Stepwise redesign of a minibinder against a DUF3887 domain-containing protein

An exposed phenylalanine on a β-strand, with a lysine and a glutamate on a neighbouring stretch of strand, gave this binding site its character: a greasy centre with charge close by. The target was a DUF3887 domain-containing protein from a Tissierellia bacterium, and the binder was a helical minibinder of 76 residues. All structures and outcomes described here were computed; no binding was measured in the laboratory.

Target sequence: MRVILLLVLVIFTSCATQNPQNMCMEVVENYYDSLITQDLETQMDILEPFGLDKDSYRDVFLSHVLGGELHEIKIEHEDELLIMVKLDFTLNLDEEFTDNVSFHSGENRIQRYFSFFKGEDYRLKEILNKAIY

Starting design: SLDELLEEAEELYDEAMELAEDNEKAKKFITNHRALLDEELEEAKESGVNFEEVAKEYVRGFINFLRLMIGYLESQ

Modelled complex:
Amino acid sequence: MRVILLLVLVIFTSCATQNPQNMCMEVVENYYDSLITQDLETQMDILEPFGLDKDSYRDVFLSHVLGGELHEIKIEHEDELLIMVKLDFTLNLDEEFTDNVSFHSGENRIQRYFSFFKGEDYRLKEILNKAIY
Amino acid sequence: SLDELLEEAEELYDEAMELAEDNEKAKKFITNHRALLDEELEEAKESGVNFEEVAKEYVRGFINFLRLMIGYLESQ
């Protein structure tokens, strides 16, 4: 299933990120950390180009996050077009969360593939549920 | 409407594939995304309720990918 996330402006930000792979890995790590801590501002910064309504995103999804467990972040693939980062994690949603195609209330084991396009200054452009390259 | 989005997707797909004519990597990348969309739409049909809204979101995602690819290919 394709995560309904569209174009994202990638924050080219960390002075600790010396190369594109580390920069992309850091974005995905920040995505995970802000998700499990309900950091709405960071989530919205990373996901801004997807046109999400901040209040709806908070109320429908983020506020229901109880926590999670990180299993793996790694570079899944790199070629002349993109860097792809795999995120494998457990996400726990409270019983009031309304199930959708991506998540259900309770415990979710989730794999997501973040594609950063080299021609777009390594901006995050896609989040997919399978590796497409 | 879903029909309008699908028509837009087909037009953009044809444009992207034409631009990628001599670029095997780009063609494969585009066709892999088309295959993903087809799989997503079949899954949405099987899941039942909310098909049209779910399908529209999947098709919008594919359209945005195609616009990205067209921009990239035109810049080459």
């Amino acid at each position: 299933m394709r995560v309904i996330l569209l174009l994202v402006l990638v924050i080219f930000t960390s002075c600790a990120t010396q190369n594109p792979q580390n920069m992309c890995m850091e974005v995905v790590e920040n995505y995970y950390d802000s998700l499990i801590t309900q950091d709405l501002e960071t989530q919205m910064d990373i996901l801004e180009p997807f046109g999400l309504d901040k209040d709806s995103y908070r109320d429908v999804f983020l506020s229901h996050v109880l926590g999670g467990e990180l299993h793996e972040i790694k570079i899944e693939h790199e070629d002349e077009l993109l860097i792809m980062v795999k995120l494998d994690f457990t996400l726990n949603l409270d019983e009031e969360f309304t199930d959708n195609v991506s998540f259900h209330s309770g415990e979710n084991r989730i794999q997501r593939y973040f594609s950063f396009f080299k021609g777009e200054d390594y901006r995050l452009k896609e989040i997919l549920n399978k590796a497409i390259y | 409407s879903l029909d309008e989005l699908l028509e837009e997707a087909e037009e953009l797909y044809d444009e992207a594939m034409e631009l990628a004519e001599d670029n095997e990597k780009a063609k494969k990348f585009i066709t892999n995304h088309r295959a993903l969309l087809d799989e997503e739409l079949e899954e949405a049909k099987e899941s039942g309720v909310n098909f049209e809204e779910v399908a529209k979101e999947y098709v919008r995602g594919f359209i945005n990918f195609l616009r990205l690819m067209i921009g990239y290919l035109e810049s080459q």

The phenylalanine was Phe117 of the target, and its charged neighbours were Lys125 and Glu126. Around them lay a nonpolar patch formed by the target's Leu81, Leu82, Leu128 and Ile132, a helical segment with Pro49, Phe50, Ser56 and Val60, and a polar loop from Thr98 to Ser102 interrupted by Val101. In the starting model, the binder met this surface with its second and third helices. On helix 2, Phe29 covered the target's Leu81, Leu82, Phe117, Ile132 and Tyr133, while Leu36 lay against Leu128, Lys130 and Ile132. Lys25 and Glu39 formed salt bridges with the target's Asp79 and Lys130, His33 hydrogen-bonded to Glu126, and Asn32 to the backbone of Tyr133. On helix 3, Phe65 and Leu68 covered Phe117, Tyr72 reached Leu81, and Val54 touched Val101. Mutations were then tried in succession, each on the best design so far, called the reference.

The first variant carried L68Y and M69V, neighbours on helix 3 of the binder. Binding was predicted to stay about the same, and the reference was kept. Leu68 had rested on the target's Phe117, Glu120 and Lys125; Tyr68 kept the first two, added Gly119, and hydrogen-bonded to the backbone of Leu81 and Gly119. Position 69 had no steady contact after the change. The binder also shifted, and Lys25 lost its packing on Asp79 and Leu81. The new polar contacts of the tyrosine were probably offset by these losses.

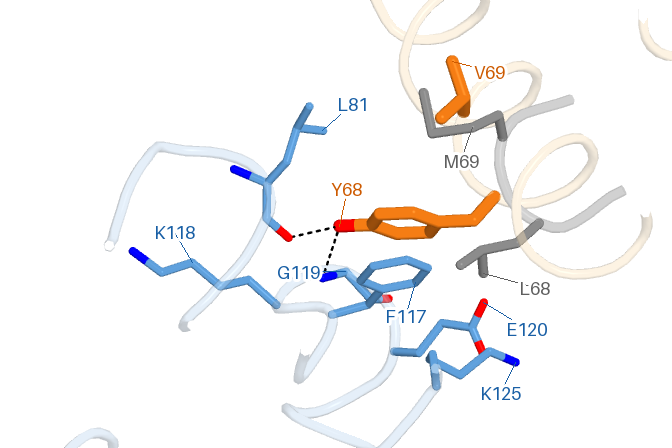
Close-up of L68Y and M69V, with the old side chains in gray, the new ones in orange, and the target's Leu81, Phe117, Lys118, Gly119, Glu120 and Lys125 in blue. The close-ups each come from a single predicted structure, whose polar contacts are dashed; some don't hold up in repeat predictions, and the text doesn't count them.

The next variant combined K25M on helix 2 with E57M on helix 3. It was expected to hurt binding, and the reference stood. Lys25 had formed a salt bridge with the target's Asp79, whereas Glu57 had touched nothing on the target. The model did not settle on a reliable pose, so the new contacts could not be read. Methionine carries no charge to pair with Asp79, which may account for part of the loss, although E57M could also have contributed.

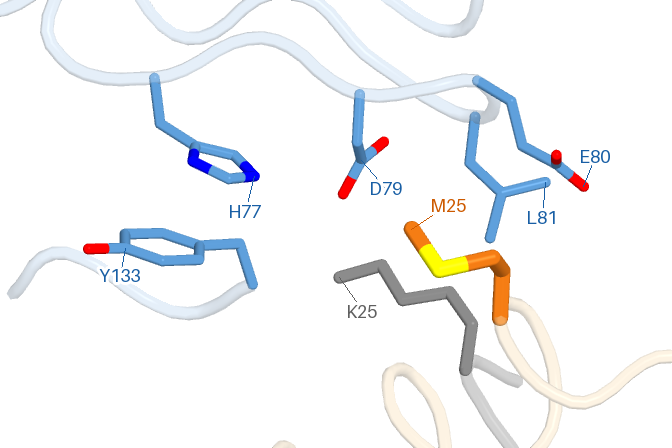
Close-up of K25M with the target's His77, Asp79, Glu80, Leu81 and Tyr133.

E57L and F62Q, both on helix 3, were tested together. The predicted effect was negative, and the reference was retained. Neither Glu57 nor Phe62 had made a steady contact with the target, and the placement of the variant was too uncertain to show what their replacements did. The contacts therefore offered no explanation, and the two mutations could not be separated.

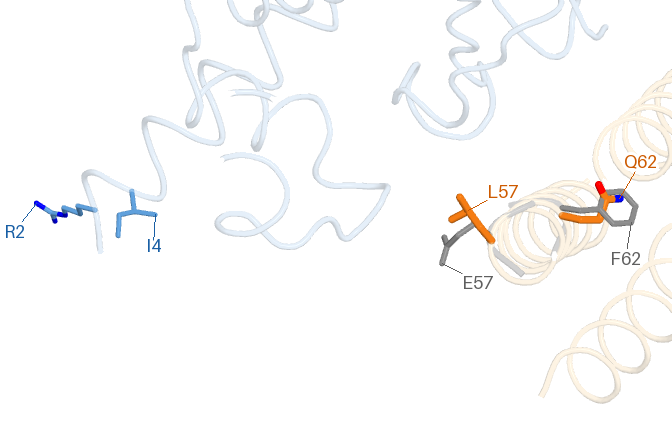
Close-up of E57L and F62Q with the target's Arg2 and Ile4.

In the following variant, E39Y on helix 2 was paired with R60W on helix 3. It was predicted to weaken binding and was not carried forward. Glu39 had held a salt bridge with the target's Lys130, while Arg60 had lacked a steady partner. Again the model gave no trustworthy pose. Tyrosine has no negative charge to offer a lysine, so the lost salt bridge was a plausible cause, but R60W remained a possible contributor.

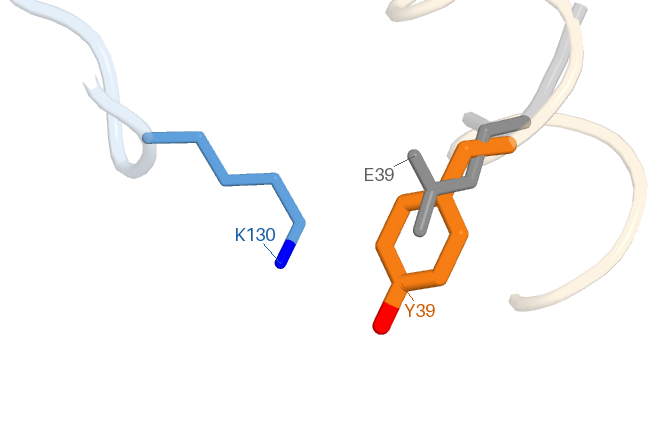
Close-up of E39Y with the target's Lys130.

L37Y on helix 2 was then combined with F65E on helix 3. This variant was predicted to weaken binding strongly, and the reference stayed in place. Leu37 had made no steady target contact, but Phe65 had lain on the target's Phe117 and Glu126, in the middle of the site. No dependable arrangement emerged for the mutant. A glutamate at position 65 would probably have been unwelcome there, being charged beside Phe117 and of the same charge as Glu126.

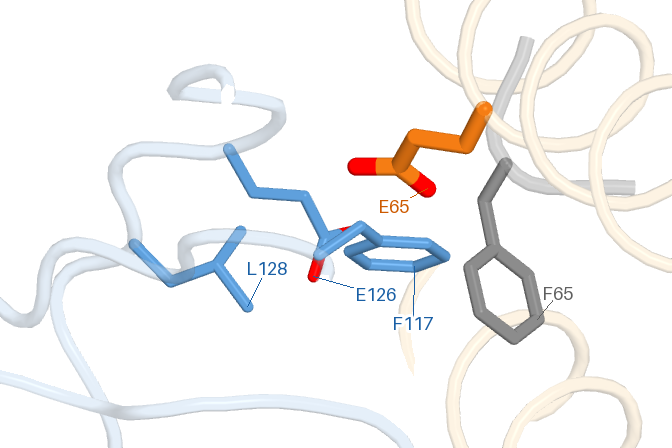
Close-up of F65E with the target's Phe117, Glu126 and Leu128.

E40W on helix 2 and V54H on helix 3 were introduced next. Together they were expected to help, and the variant became the new reference. Glu40 had been idle; Trp40 packed against the target's Leu128 and Asn129 and hydrogen-bonded to Asn129. His54, by contrast, gave up the contact of Val54 with Val101. The pose shifted as well: Lys25 gained a salt bridge with Glu80 but lost its packing on Leu81, and Asn32 lost its hydrogen bond to the backbone of Tyr133. The large tryptophan surface was the likelier source of the gain, though V54H was never tested apart from it.

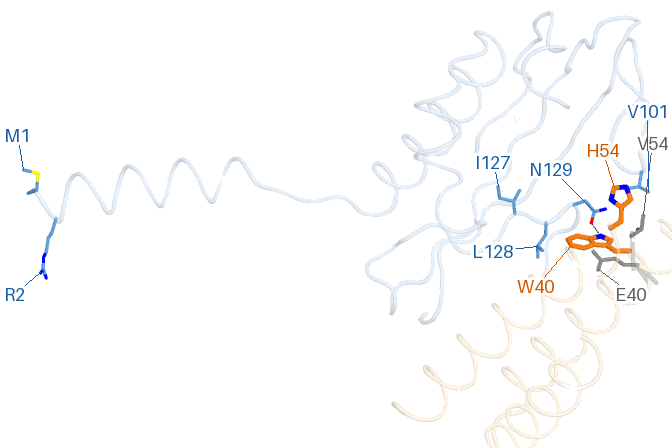
Close-up of E40W and V54H with the target's Met1, Arg2, Val101, Ile127, Leu128 and Asn129.

Two mutations on helix 2, H33A and L36M, made up the next variant. Binding was predicted to be much weaker, and the reference was kept. His33 had hydrogen-bonded to the target's Glu126 and packed on Ile132, and Leu36 had covered Leu128, Lys130 and Ile132. The model was not confident in any pose for the pair. Alanine cannot make a side-chain hydrogen bond to Glu126, which may have mattered more than exchanging one nonpolar residue for another at position 36.

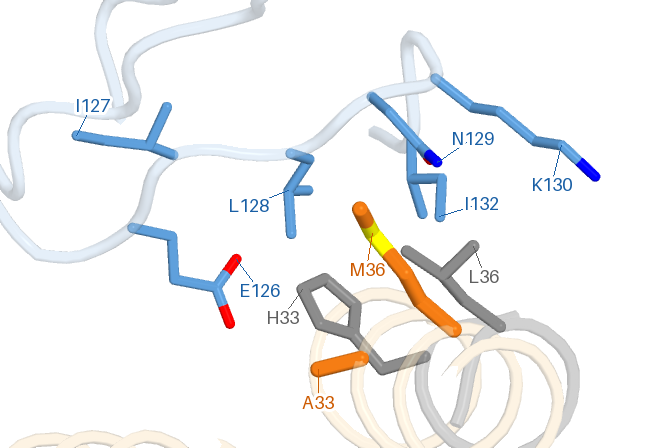
Close-up of H33A and L36M with the target's Glu126, Ile127, Leu128, Asn129, Lys130 and Ile132.

E57F and L68V, both on helix 3, came next. They were predicted to strengthen binding by a large margin, and the variant replaced the reference. Phe57 packed on the target's Phe50, Leu52 and Ile127, where Glu57 had touched nothing, while Val68 held the same three residues as Leu68. Arg60 of the binder now rested on Phe50, and Trp40 moved from Leu128 to Val101. Lys25 lost its salt bridges with Asp79 and Glu80, so these were evidently not essential to the prediction. The improvement probably owed most to the aromatic ring at position 57 meeting a nonpolar patch, though L68V was not tested separately.

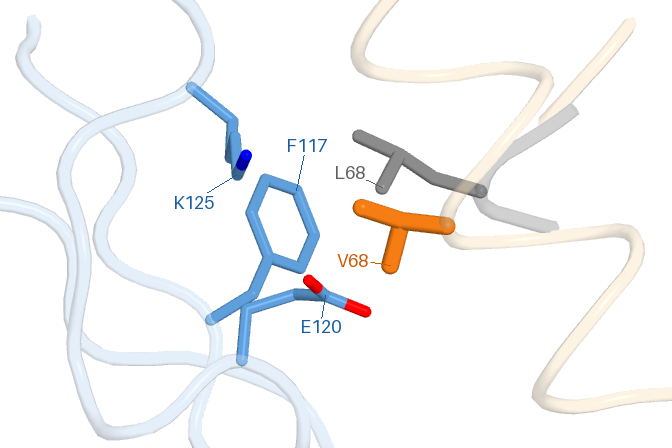
Close-up of L68V with the target's Phe117, Glu120 and Lys125.

The variant with E43A on helix 2 and E53M on helix 3 followed. Its predicted effect was positive, and it became the reference. Residue 43 grazed the target's Val101 both before and after the change. Glu53 had only brushed Ser56, whereas Met53 packed on Ser56 and Val60. A flexible nonpolar side chain plausibly suited Val60 better than a charged one, although a contribution from E43A could not be excluded.

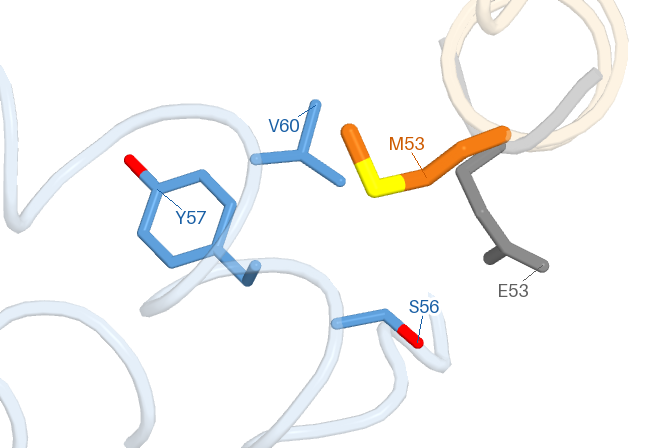
Close-up of E53M with the target's Ser56, Tyr57 and Val60.

W40E and S47A, both on helix 2, were then made in this reference. The predicted binding was essentially unchanged, and the reference remained. Trp40 had packed on the target's Val101, while Glu40 made only slight contact with Asn129. Ala47 took up packing on Val101, as did His54, and Val49 reached Asn100; in exchange, Ala44 left Val101 and His54 lost its hydrogen bond to Asn100. These gains probably made up for the missing tryptophan.

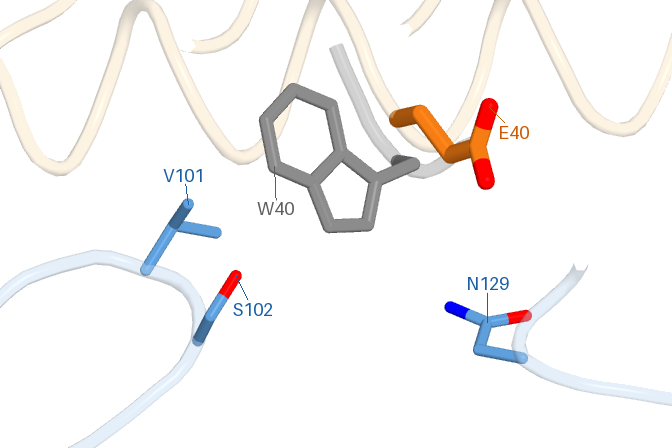
Close-up of W40E with the target's Val101, Ser102 and Asn129.

L36N on helix 2 was joined with V49K in the loop between helices 2 and 3. The variant was predicted to bind about as well as the reference, which was left in place. Asn36 gave up the target's Leu128 but kept Lys130 and Ile132 and gained a hydrogen bond to Asn129. Lys49 held Thr98 just as Val49 had, and His33 moved onto Leu128. The new hydrogen bond may have balanced the lost nonpolar contact.

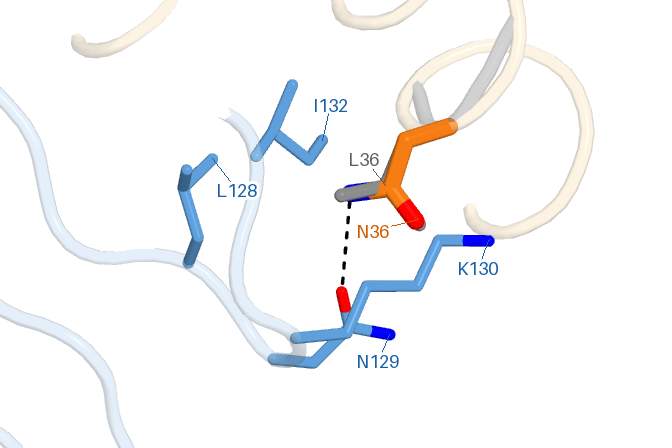
Close-up of L36N with the target's Leu128, Asn129, Lys130 and Ile132.

L36N was tried again, this time with F29L, also on helix 2. Here binding was predicted to weaken, and the reference was kept. Leu29 retained the target's Ile132 and Tyr133 but lost Leu81 and Leu82, which Phe29 had covered. Asn36 kept Lys130 and Ile132, this time without a hydrogen bond to Asn129. New contacts from Asn50 and His54 to Asp99 did not compensate. The smaller side chain at position 29 was a likely cause, since L36N had been tolerated alongside V49K, but the different partners left some doubt.

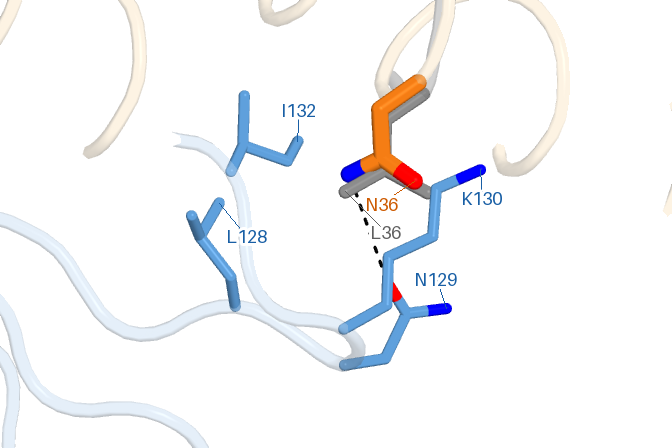
Close-up of L36N, from the variant that also carried F29L, with the target's Leu128, Asn129, Lys130 and Ile132.

W40Y on helix 2 was combined with F62K on helix 3. The variant was expected to hurt binding badly, and it was set aside. Tyr40 still packed on the target's Val101, and Lys62 formed a salt bridge with Glu126, which Phe62 had hardly met. Further contacts appeared from Asn32 to Ile132, His33 to Leu128 and Phe57 to Leu47. The listed contacts thus pointed the opposite way to the prediction and did not explain it.

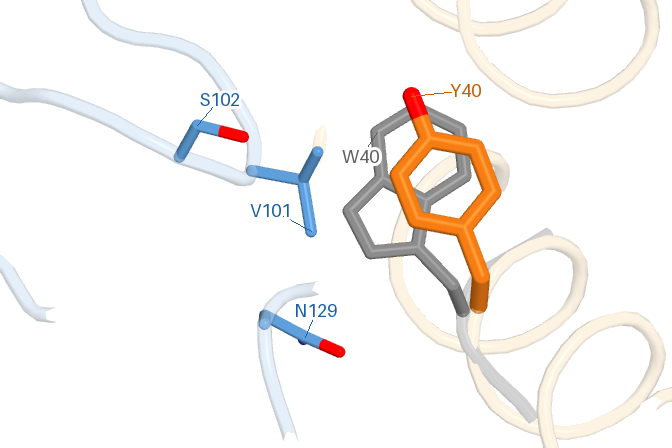
Close-up of W40Y with the target's Val101, Ser102 and Asn129.

W40L and A43V, again on helix 2, were tested as a pair. They were predicted to weaken binding, and the reference did not change. Leu40 lost the target's Val101 and only grazed Asn129, while Val43 packed on Val101 where Ala43 had merely touched it. One nonpolar contact had in effect been exchanged for another. A leucine next to the polar Asn129 may have been a poor match, but the contacts alone did not settle the matter.

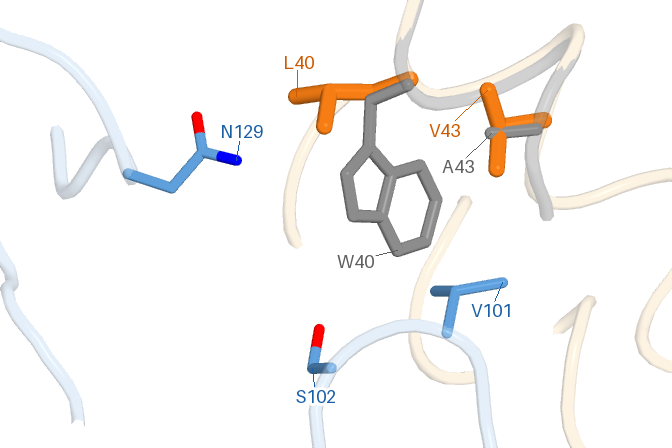
Close-up of W40L and A43V with the target's Val101, Ser102 and Asn129.

W40E returned in the next variant, now with V59S on helix 3. The pair was predicted to strengthen binding, and it became the reference. Glu40 again made only light contact with the target's Asn129, and residue 59 had no steady contact before or after. The changes lay elsewhere: Val49 moved from Thr98 to Asn100, Asn50 hydrogen-bonded to Asn100, and His54 packed on Val101 while losing its hydrogen bond to Asn100. The polar match between Asn50 and Asn100 may have helped. Because W40E had been neutral beside S47A, the gain could not be assigned to it alone.

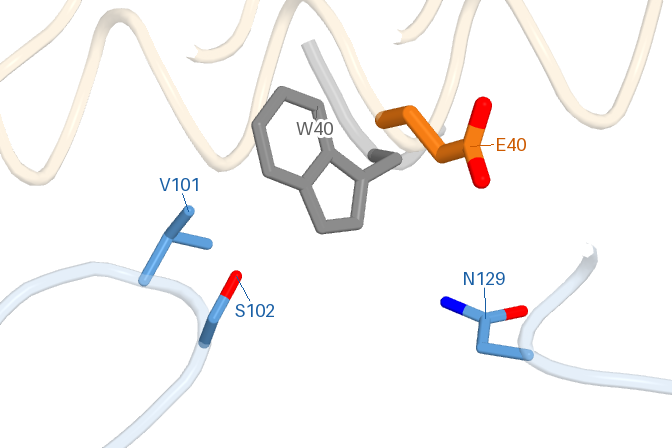
Close-up of W40E, from the variant that also carried V59S, with the target's Val101, Ser102 and Asn129.

L36F and E39I, both on helix 2, were then added to this design. The predicted effect was negative, and the reference held. Phe36 kept the target's Leu128, Lys130 and Ile132 and added Asn129, so its own contacts did not account for the loss. Ile39 no longer touched Lys130, which Glu39 had approached. Contacts from Asn50 and His54 to Asn100 also disappeared. Removing a negative charge near Lys130 may have contributed, but the effect of L36F could not be separated from it.

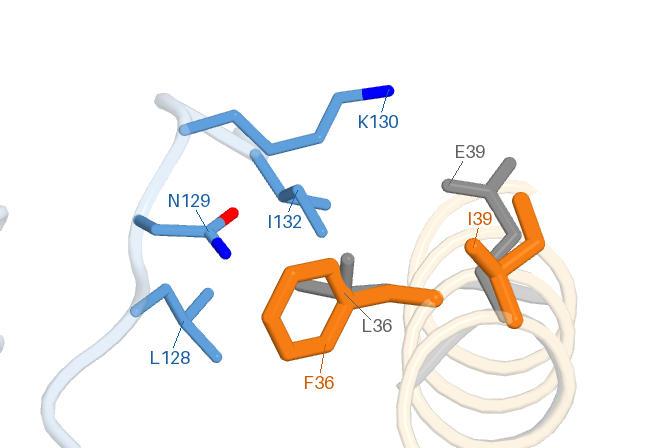
Close-up of L36F and E39I with the target's Leu128, Asn129, Lys130 and Ile132.

The best design overall was therefore the one that carried W40E and V59S. Relative to the starting design it contained E43A, E53M, V54H, E57F, V59S and L68V, with position 40 back to its original glutamate. Its binding was predicted to be far stronger than that of the starting design, and its modelled interface was confident.

Final design: SLDELLEEAEELYDEAMELAEDNEKAKKFITNHRALLDEELEAAKESGVNFEMHAKFYSRGFINFLRVMIGYLESQ

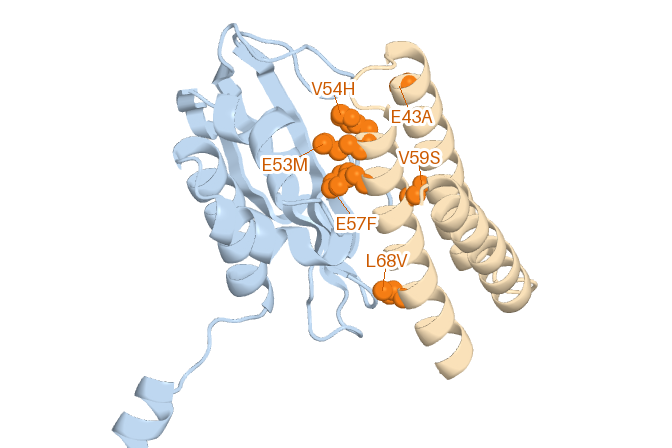
The whole final complex, with the target in pale blue, the binder in pale orange, and the side chains that differ from the starting design shown as orange spheres.

Taken together, the predictions favored a binder that fills the target's nonpolar patches and places polar groups only where a partner is waiting. At the centre, they favored an aromatic residue at position 65 against Phe117, and a glutamate there is best avoided. Position 68, beside it, accepted leucine, tyrosine or valine. Phenylalanine at 57 suited Phe50, Leu52 and Ile127, and methionine at 53 suited Ser56 and Val60; both lessons rest on paired mutations. On helix 2, the predictions favored keeping the full ring of Phe29 over Leu81 and Leu82, and leucine at 36 against Leu128 and Ile132, where no replacement was predicted to do better.

Among the polar positions, His33 appeared worth keeping for Glu126, and a negative charge at 39 for Lys130, since both variants that removed it fared worse. Lys25 faced the acidic Asp79 and Glu80, but its salt bridges seemed helpful rather than indispensable. Near Asn100 and Val101, the favored design used Asn50 and His54. Position 40 tolerated glutamate or tryptophan, while leucine and tyrosine appeared only in weaker variants. Phe62 is best left alone, as both polar replacements accompanied losses, even the lysine that gained a salt bridge. That case carries a general caution: an added contact does not by itself promise a better predicted binder.